Interviewer: The starting design is a 66-residue minibinder against deoxyribose-phosphate aldolase from Corynebacterium.

The target sequence, which may be one domain of the enzyme, is: MREYLDPLDKPTLDGPVTVLPTHLPLTGEHVRCVVGYPLGASQTLVKAAEARLAVAMGATEVEYVPRREYLTDPSALLSEFIAIKESVSEEIPLGLRVRQGEEEAVREVPAAWVTVS

The starting binder is: NEIEIFQAKLANLASAGERMTTKYNRAIGEGKSDQQVNDYARILIAIRRHYKGVLRQLAEAIARAN

In silico complex, binder last:
């Protein structure tokens, strides 16, 4: 998976990619868009809306950075996940992006994958 | 108060559970992919687990108030 996590990157689509919302639109078989990168500081419904738009602009997968204060509140973590999952087409898998050492905090979130960066 | 907070969490989890059950059953009835069906199943398992935990917290809070 090639990651383009700088807004000024120019993604090449010669395999699976991870991109930011502003790299879209793109056309590819495996385009993962990360919303809320890097801090997860966007409001949950803003992340949900951005995820929906990312899918409309060619994302085939979405991942998001959770709100940092939710890492100690399992109910809030799950609520944020469900809100974003409901905003995207049901075929779109939803993952999480966390920092090293945060894996245990999100263990119970039913994400399709967890990216550690 | 904490009793009201736990009651609100349970209501939200119940609502999410109903919505996800509908999506899960529809995915099965429409023959959606294993990945789509399994996504909803995992979400339902997580909801049920959290509901049970919050229900226990509510019972403890009621006991403390009495």
């Amino acid at each position: 998976m090639r990651e383009y996590l700088d807004p000024l990157d120019k993604p090449t689509l010669d395999g699976p990619v991870t991109v930011l919302p502003t790299h879209l639109p793109l056309t590819g078989e495996h385009v993962r868009c990360v919303v809320g990168y890097p801090l997860g500081a966007s409001q949950t419904l803003v992340k949900a809306a951005e995820a929906r738009l990312a899918v409309a602009m060619g994302a085939t997968e979405v991942e998001y950075v959770p709100r940092r204060e939710y890492l100690t509140d399992p109910s809030a973590l799950l609520s944020e996940f469900i809100a974003i999952k409901e905003s995207v087409s049901e075929e779109i898998p939803l993952g999480l992006r966390v920092r090293q050492g945060e894996e245990e905090a999100v263990r119970e979130v039913p994400a399709a994958w967890v990216t550690v960066s | 108060n904490e009793i009201e907070i736990f009651q609100a969490k349970l209501a939200n989890l119940a609502s999410a559970g109903e919505r996800m059950t509908t999506k899960y059953n529809r995915a099965i009835g429409e023959g959606k992919s294993d990945q789509q069906v399994n996504d909803y199943a995992r979400i339902l398992i997580a909801i049920r687990r959290h509901y049970k935990g919050v229900l226990r917290q509510l019972a403890e809070a009621i006991a403390r108030a009495n």

How does it sit on the target?

Designer: Its second helix makes most of the contacts. Binder I43 nestles against target F81, I82, K85 and P110, while A46, I47 and H50 extend the packing over target P110, I82, P74 and L78. Binder Q36 and Y40 rest on the target loop around E90. Salt bridges join binder D39 to target K85, R49 to target E108 and, from the first helix, R19 to target E86. All structures and binding changes here are computational predictions, not observations.

Interviewer: What happens when the binder takes R to A at position 26 and I to G at position 43?

Designer: Predicted affinity is far lower, so the starting design remains the baseline, the best design so far. The variant has no reliable placement on the target. R26 has no lasting contact to lose, whereas glycine removes the side chain that covers target F81, I82, K85 and P110. That loss is the likelier cause, though the pair does not isolate it.

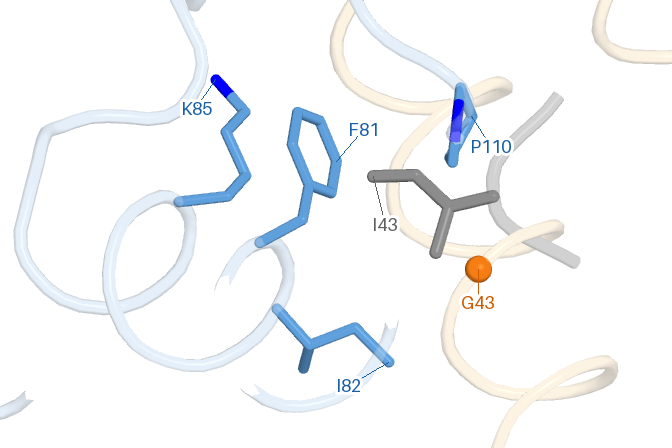
I to G at position 43 is shown near target F81, I82, K85 and P110, with the old side chain gray, the new one orange and target residues blue. Throughout, dashed lines are the polar contacts of just the one model drawn; the text counts only contacts that most of the models share.

Interviewer: What about E to K at position 30 with R to W at position 42?

Designer: The calculation strongly disfavors this design. Position 30 makes no stable contact with either side chain. R42 grazes target P110, A111 and A112, and tryptophan grazes only P110. Such light contacts do not explain so large a drop.

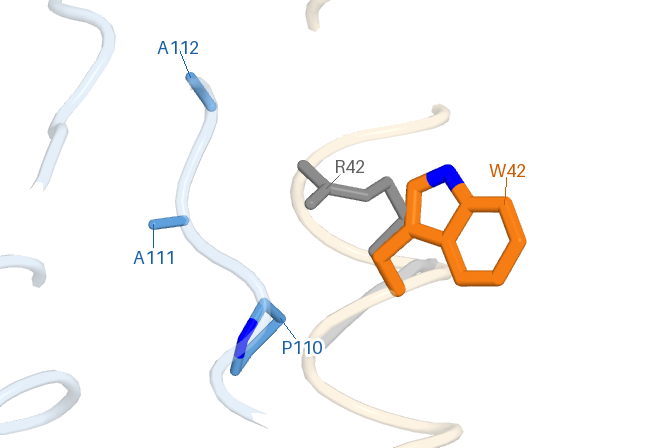
R to W at position 42 appears beside target P110, A111 and A112.

Interviewer: And Q to F at position 35 with R to V at position 42?

Designer: Predicted affinity decreases. F35 loses the glutamine's faint contact with target E91 and P93, and binder Q36 comes off E91. V42 does pack against target P110, and the first helix gains some contacts, including A16 with target I82, but these apparently do not compensate.

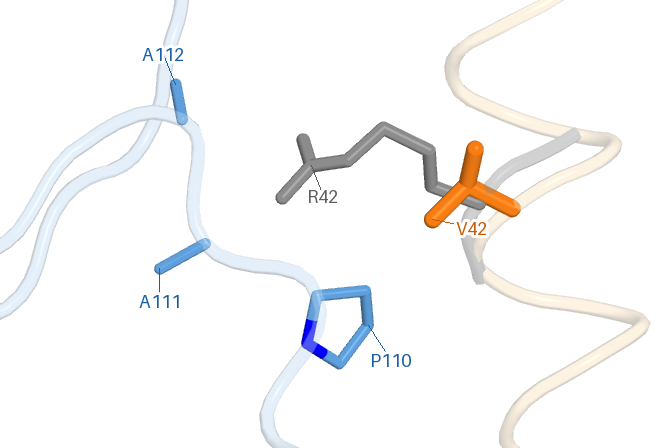
R to V at position 42 is drawn with target P110, A111 and A112.

Interviewer: How does Y to F at position 40 fare with I to Q at position 43?

Designer: The pair is expected to reduce affinity sharply, and no dependable bound arrangement emerges. Y40, which lies against target E90, loses its hydroxyl. Glutamine brings a polar amide to where I43 meets target F81 and I82, plausibly a poor match for that greasy surface.

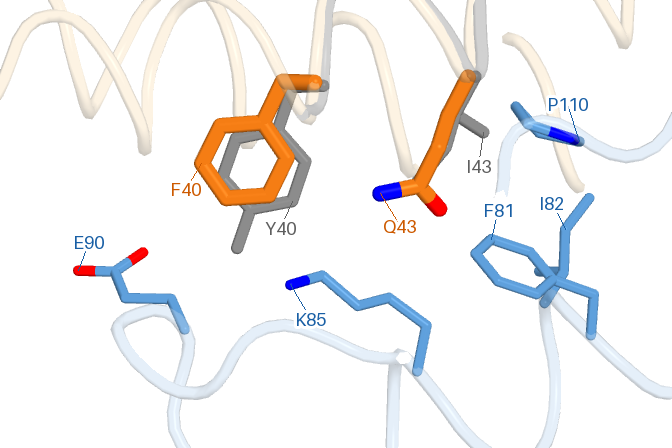
I to Q at position 43 and Y to F at position 40 are overlaid on the earlier pose, near target F81, I82, K85, E90 and P110.

Interviewer: What about R to Y at position 49 and V to L at position 54?

Designer: Predicted affinity is higher, and this design becomes the baseline. The contacts do not readily explain why. Y49 gives up the salt bridge to target E108, and L54 only brushes target S75, as valine does. Binder A16 gains packing on target I82, while K9 loses its packing on target S75 and I43 on target K85.

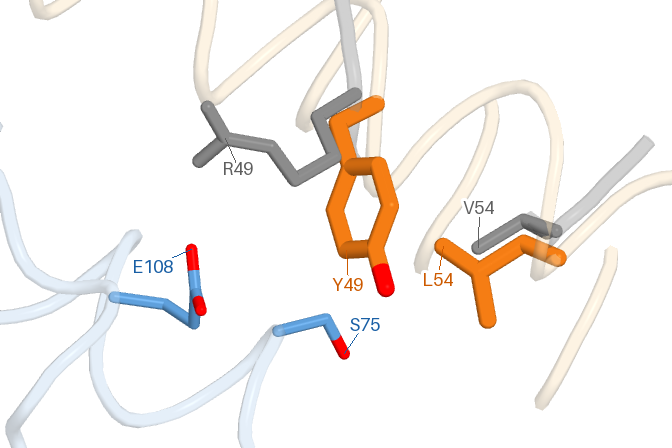
R to Y at position 49 and V to L at position 54 are shown with target S75 and E108.

Interviewer: From there, what do K to Y at position 9 and R to V at position 42 do?

Designer: Predicted affinity decreases steeply, and the binder's placement becomes uncertain. In the baseline, K9 forms a salt bridge with target D73 and a hydrogen bond to S75. R42 lies on target P110 and hydrogen-bonds to the backbone of A111. Tyrosine lacks the charge and valine the donor group, so either loss could matter.

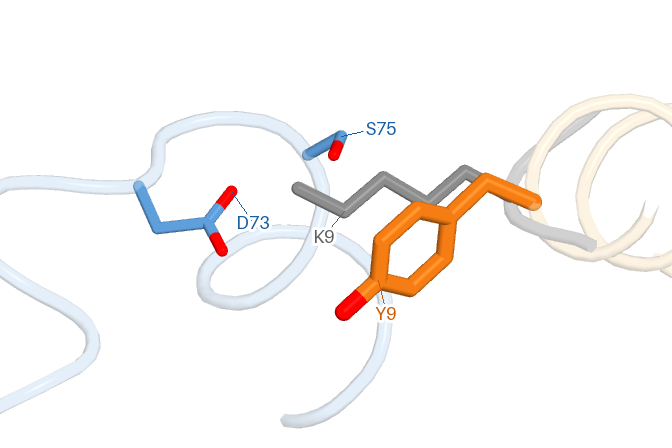
K to Y at position 9 is overlaid on the earlier pose beside target D73 and S75.

Interviewer: And R to Y at position 19 with A to T at position 46?

Designer: This design is heavily disfavored by the calculation, with no trustworthy pose. Tyrosine cannot replace the salt bridge from R19 to target E86. A46 fits against target L78 and P110, where a branched, more polar threonine may be crowded.

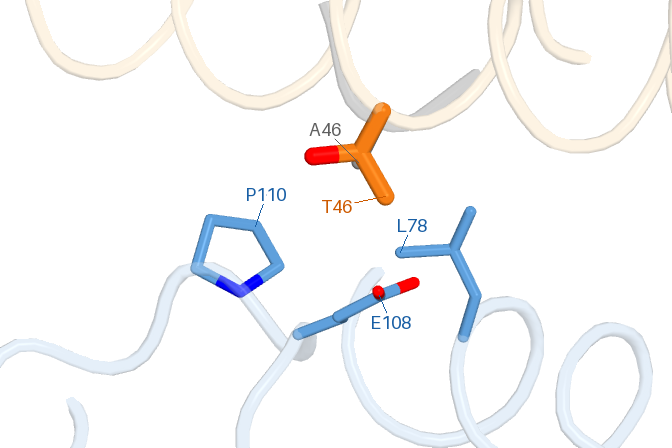
A to T at position 46 appears among target L78, E108 and P110.

Interviewer: What comes of M to N at position 20 and I to W at position 43?

Designer: Predicted affinity is much lower, and the model cannot place the binder with confidence. The baseline has M20 against target E86 and I43 against target F81, I82 and P110. Asparagine may be too short for the first site, and tryptophan too bulky for the second.

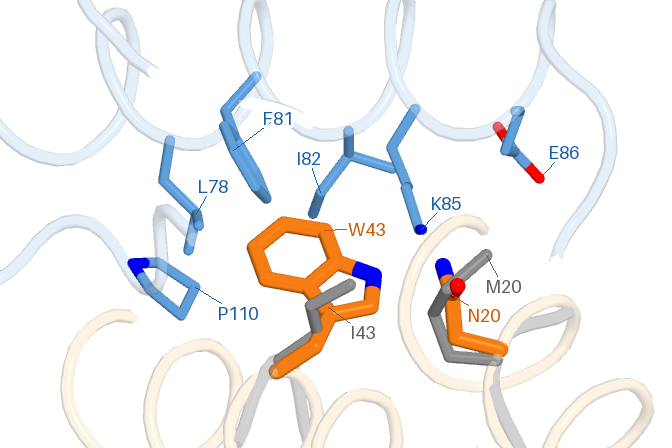
I to W at position 43 and M to N at position 20 are overlaid on the earlier pose, near target F81, I82, E86 and P110.

Interviewer: How about M to I at position 20 with T to S at position 21?

Designer: Predicted affinity is essentially unchanged, so the baseline stays. I20 keeps the contact with target E86 and also reaches I82, while position 21 has no persistent contact either way. Position 20 seems to accept another hydrophobic side chain.

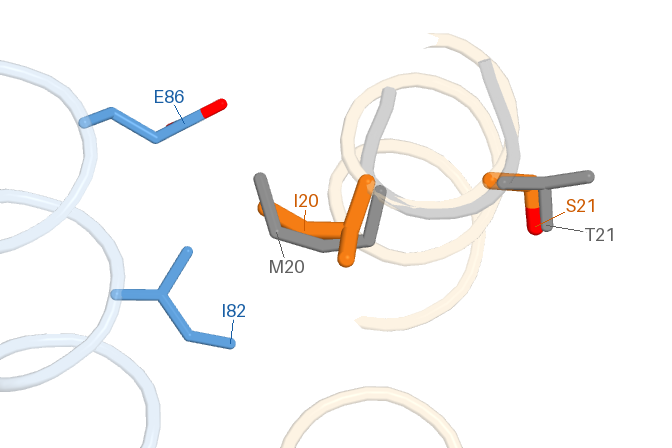
M to I at position 20 and T to S at position 21 are drawn with target I82 and E86.

Interviewer: What follows from K to Y at position 23 and Y to T at position 40?

Designer: They are expected to reduce affinity greatly. Y23 lies against target E86 as the lysine does, but T40 loses both the packing and the hydrogen bond that Y40 makes with target E90, probably for lack of reach. The salt bridge from binder D39 to target K85 also disappears.

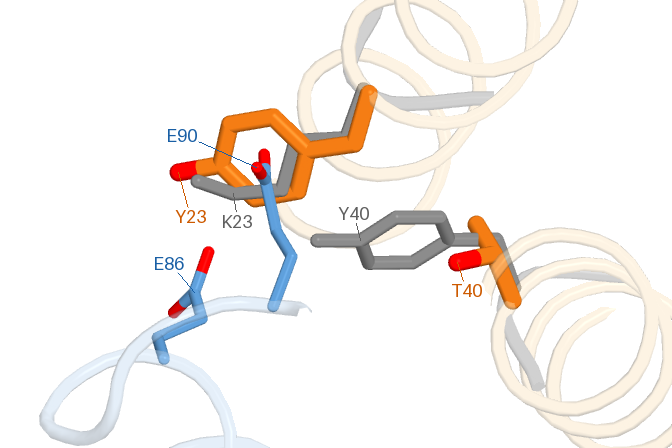
K to Y at position 23 and Y to T at position 40 appear with target E86 and E90.

Interviewer: And Q to K at position 36 with H to I at position 50?

Designer: The calculation has no clear preference, and neither substitution is kept. K36 rests on target E90 and E91 as glutamine does, without forming a salt bridge. I50 adds target S75 to the histidine's contacts with P74 and L78, and binder Y49 meets target E108, with no evident net benefit.

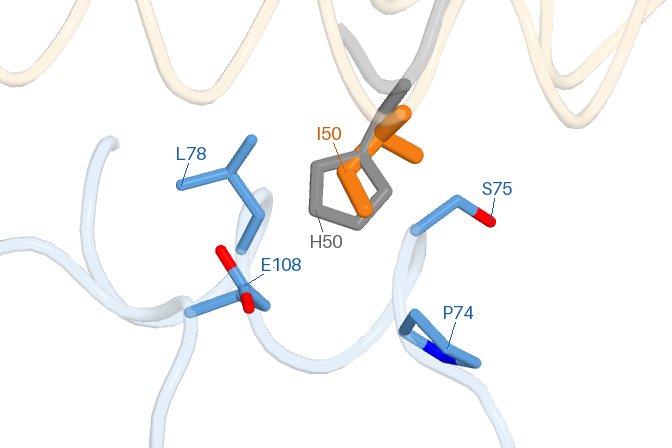
H to I at position 50 is shown near target P74, S75, L78 and E108.

Interviewer: What about M to R at position 20 and Q to E at position 36?

Designer: Predicted affinity decreases sharply. R20 trades packing on target E86 for a salt bridge to E90, which binder K23 now also pairs with. But E36 only skims target E90, where glutamine packs on both E90 and E91. Repulsion between these acidic side chains may contribute.

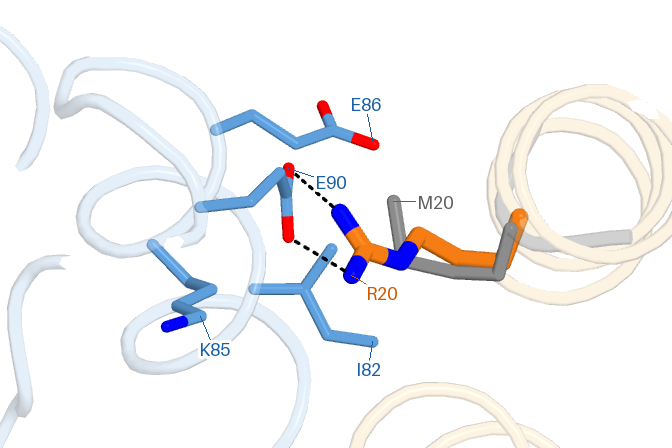
M to R at position 20 is drawn with target I82, K85, E86 and E90.

Interviewer: How does D to Y at position 39 do with I to V at position 43?

Designer: The calculation strongly disfavors it. Y39 replaces the salt bridge to target K85 with packing on F81, K85 and P110. The shorter V43 keeps target I82 and P110 but loses F81, and binder Q36 and Y40 lose their packing around target E90. The new ring apparently cannot make up for these losses.

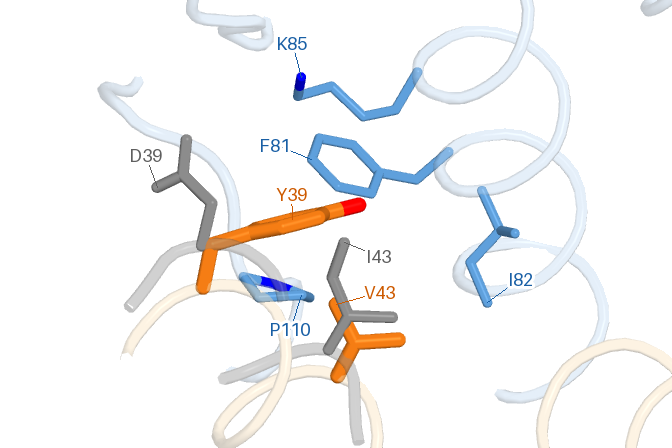
I to V at position 43 and D to Y at position 39 appear with target F81, I82, K85 and P110.

Interviewer: And Q to F at position 36 with I to V at position 47?

Designer: Predicted affinity is lower. F36 still covers target E90 and E91, but V47 only grazes target L78 and I82, where isoleucine packs against I82. Looser packing there may outweigh the new contacts of binder M20 with target I82 and K23 with target E90.

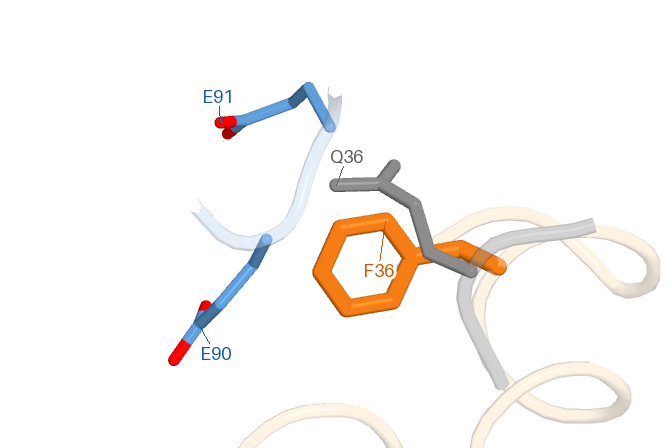
Q to F at position 36 is shown beside target E90 and E91.

Interviewer: What happens with Y to R at position 49 and H to V at position 50?

Designer: The pair is expected to enhance affinity, and both substitutions enter the baseline. R49 restores the salt bridge to target E108. V50 contacts target S75 as well as P74 and L78, and binder L54 settles against S75. Valine plausibly suits this largely nonpolar patch, but its share cannot be separated from the arginine's.

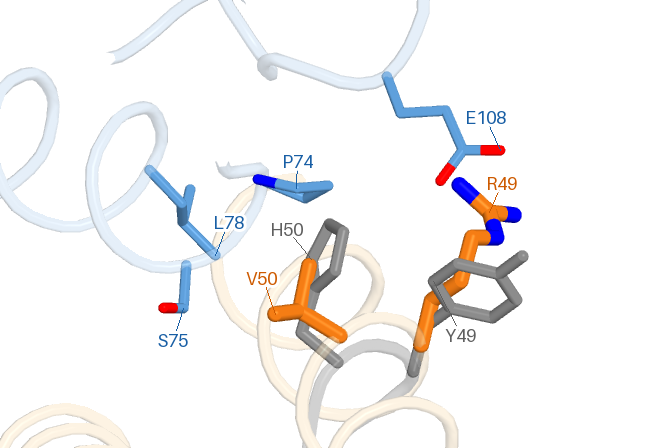
H to V at position 50 and Y to R at position 49 are drawn with target P74, S75, L78 and E108.

Interviewer: What about Q to V at position 36 with L to V at position 54?

Designer: Predicted affinity increases, making this the baseline. V36 keeps the packing on target E90 and E91, while V54 draws back to a light touch on target S75. Binder K9 gains packing on S75, K23 switches from packing to a salt bridge with target E86, and A16 leaves target I82. The gain may reflect a small resettling of the interface, with neither substitution isolated.

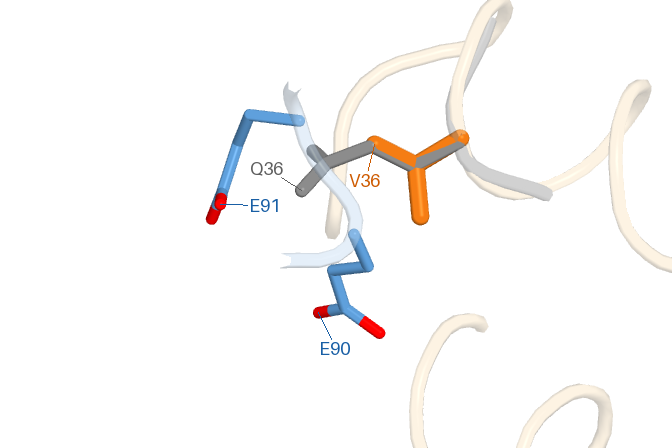
Q to V at position 36 appears next to target E90 and E91.

Interviewer: And N to S at position 1 with T to I at position 22?

Designer: Predicted affinity stays about level, and the baseline holds. Neither position engages the target consistently before or after, which fits the lack of an effect.

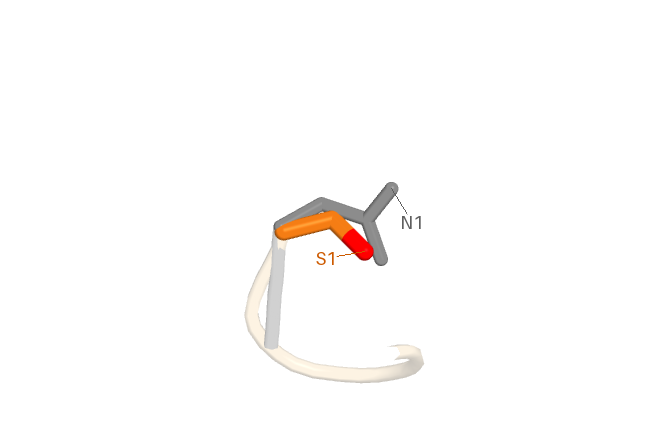
N to S at position 1 is shown with no target residue near enough to draw.

Interviewer: How do D to N at position 39 and I to L at position 47 fare?

Designer: The calculation is roughly neutral, so they are not carried forward. N39 loses the salt bridge to target K85 and merely brushes K85 and P110, and binder I43 also comes off K85. L47 keeps target I82 and adds L78. The effects may cancel, or both may be small.

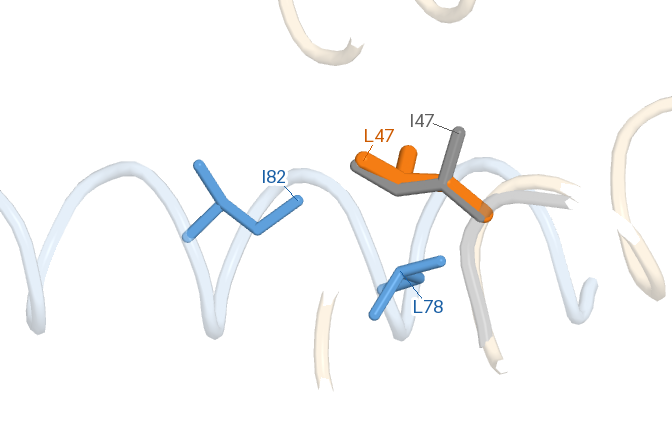
I to L at position 47 is drawn beside target L78 and I82.

Interviewer: What about N to D at position 12 and L to Q at position 55?

Designer: Predicted affinity is about the same, and the baseline is retained. D12 loses the asparagine's hydrogen bond to target S79, and position 55 has no stable contact in either form. That hydrogen bond appears to be dispensable.

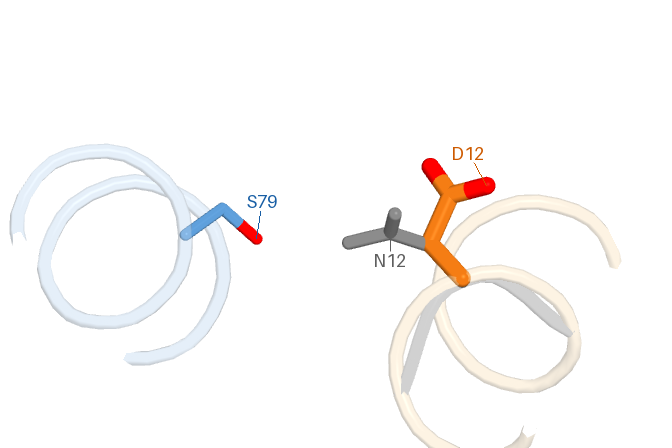
N to D at position 12 appears with target S79.

Interviewer: Which design is best overall?

Designer: It is the one with Q to V at position 36 and H to V at position 50, positions 49 and 54 having returned to their starting residues. Its predicted affinity is far higher than the starting design's, and its interface is modelled with confidence.

Its sequence is: NEIEIFQAKLANLASAGERMTTKYNRAIGEGKSDQVVNDYARILIAIRRVYKGVLRQLAEAIARAN

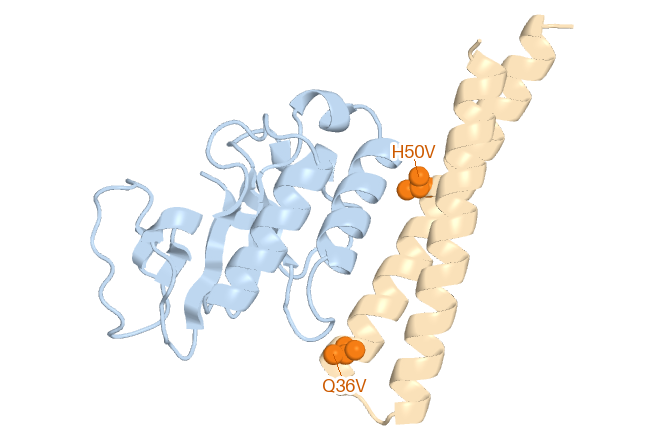
The whole final complex is shown with the target pale blue, the binder pale orange and the side chains that differ from the start as orange spheres.

Interviewer: So what does this target want from a binder?

Designer: The predictions favor a closely fitted hydrophobic center over target L78, F81, I82 and P110, though paired substitutions make each preference an inference. Isoleucine is preferred at binder position 43, where designs with glycine, glutamine, tryptophan or valine are all strongly disfavored. Around it, the calculation favors a small alanine at 46, isoleucine or leucine at 47, methionine or isoleucine at 20, and valine at 50 alongside R49.

At the mostly acidic rim, it favors binder K9 facing target D73, R19 and K23 facing E86, and R49 facing E108, and the best design also pairs K32 with target E90. Binder V36 and Y40 cover the E90 loop, and R42 reaches the backbone of target A111. D39 pairs with target K85, although asparagine is tolerated together with L47.

The predictions argue against resizing position 43, shortening 40 or 47, replacing the basic side chains at 9, 19 and 42, or putting an acid at 36. Extra contacts elsewhere do not reliably raise predicted affinity once those features are lost.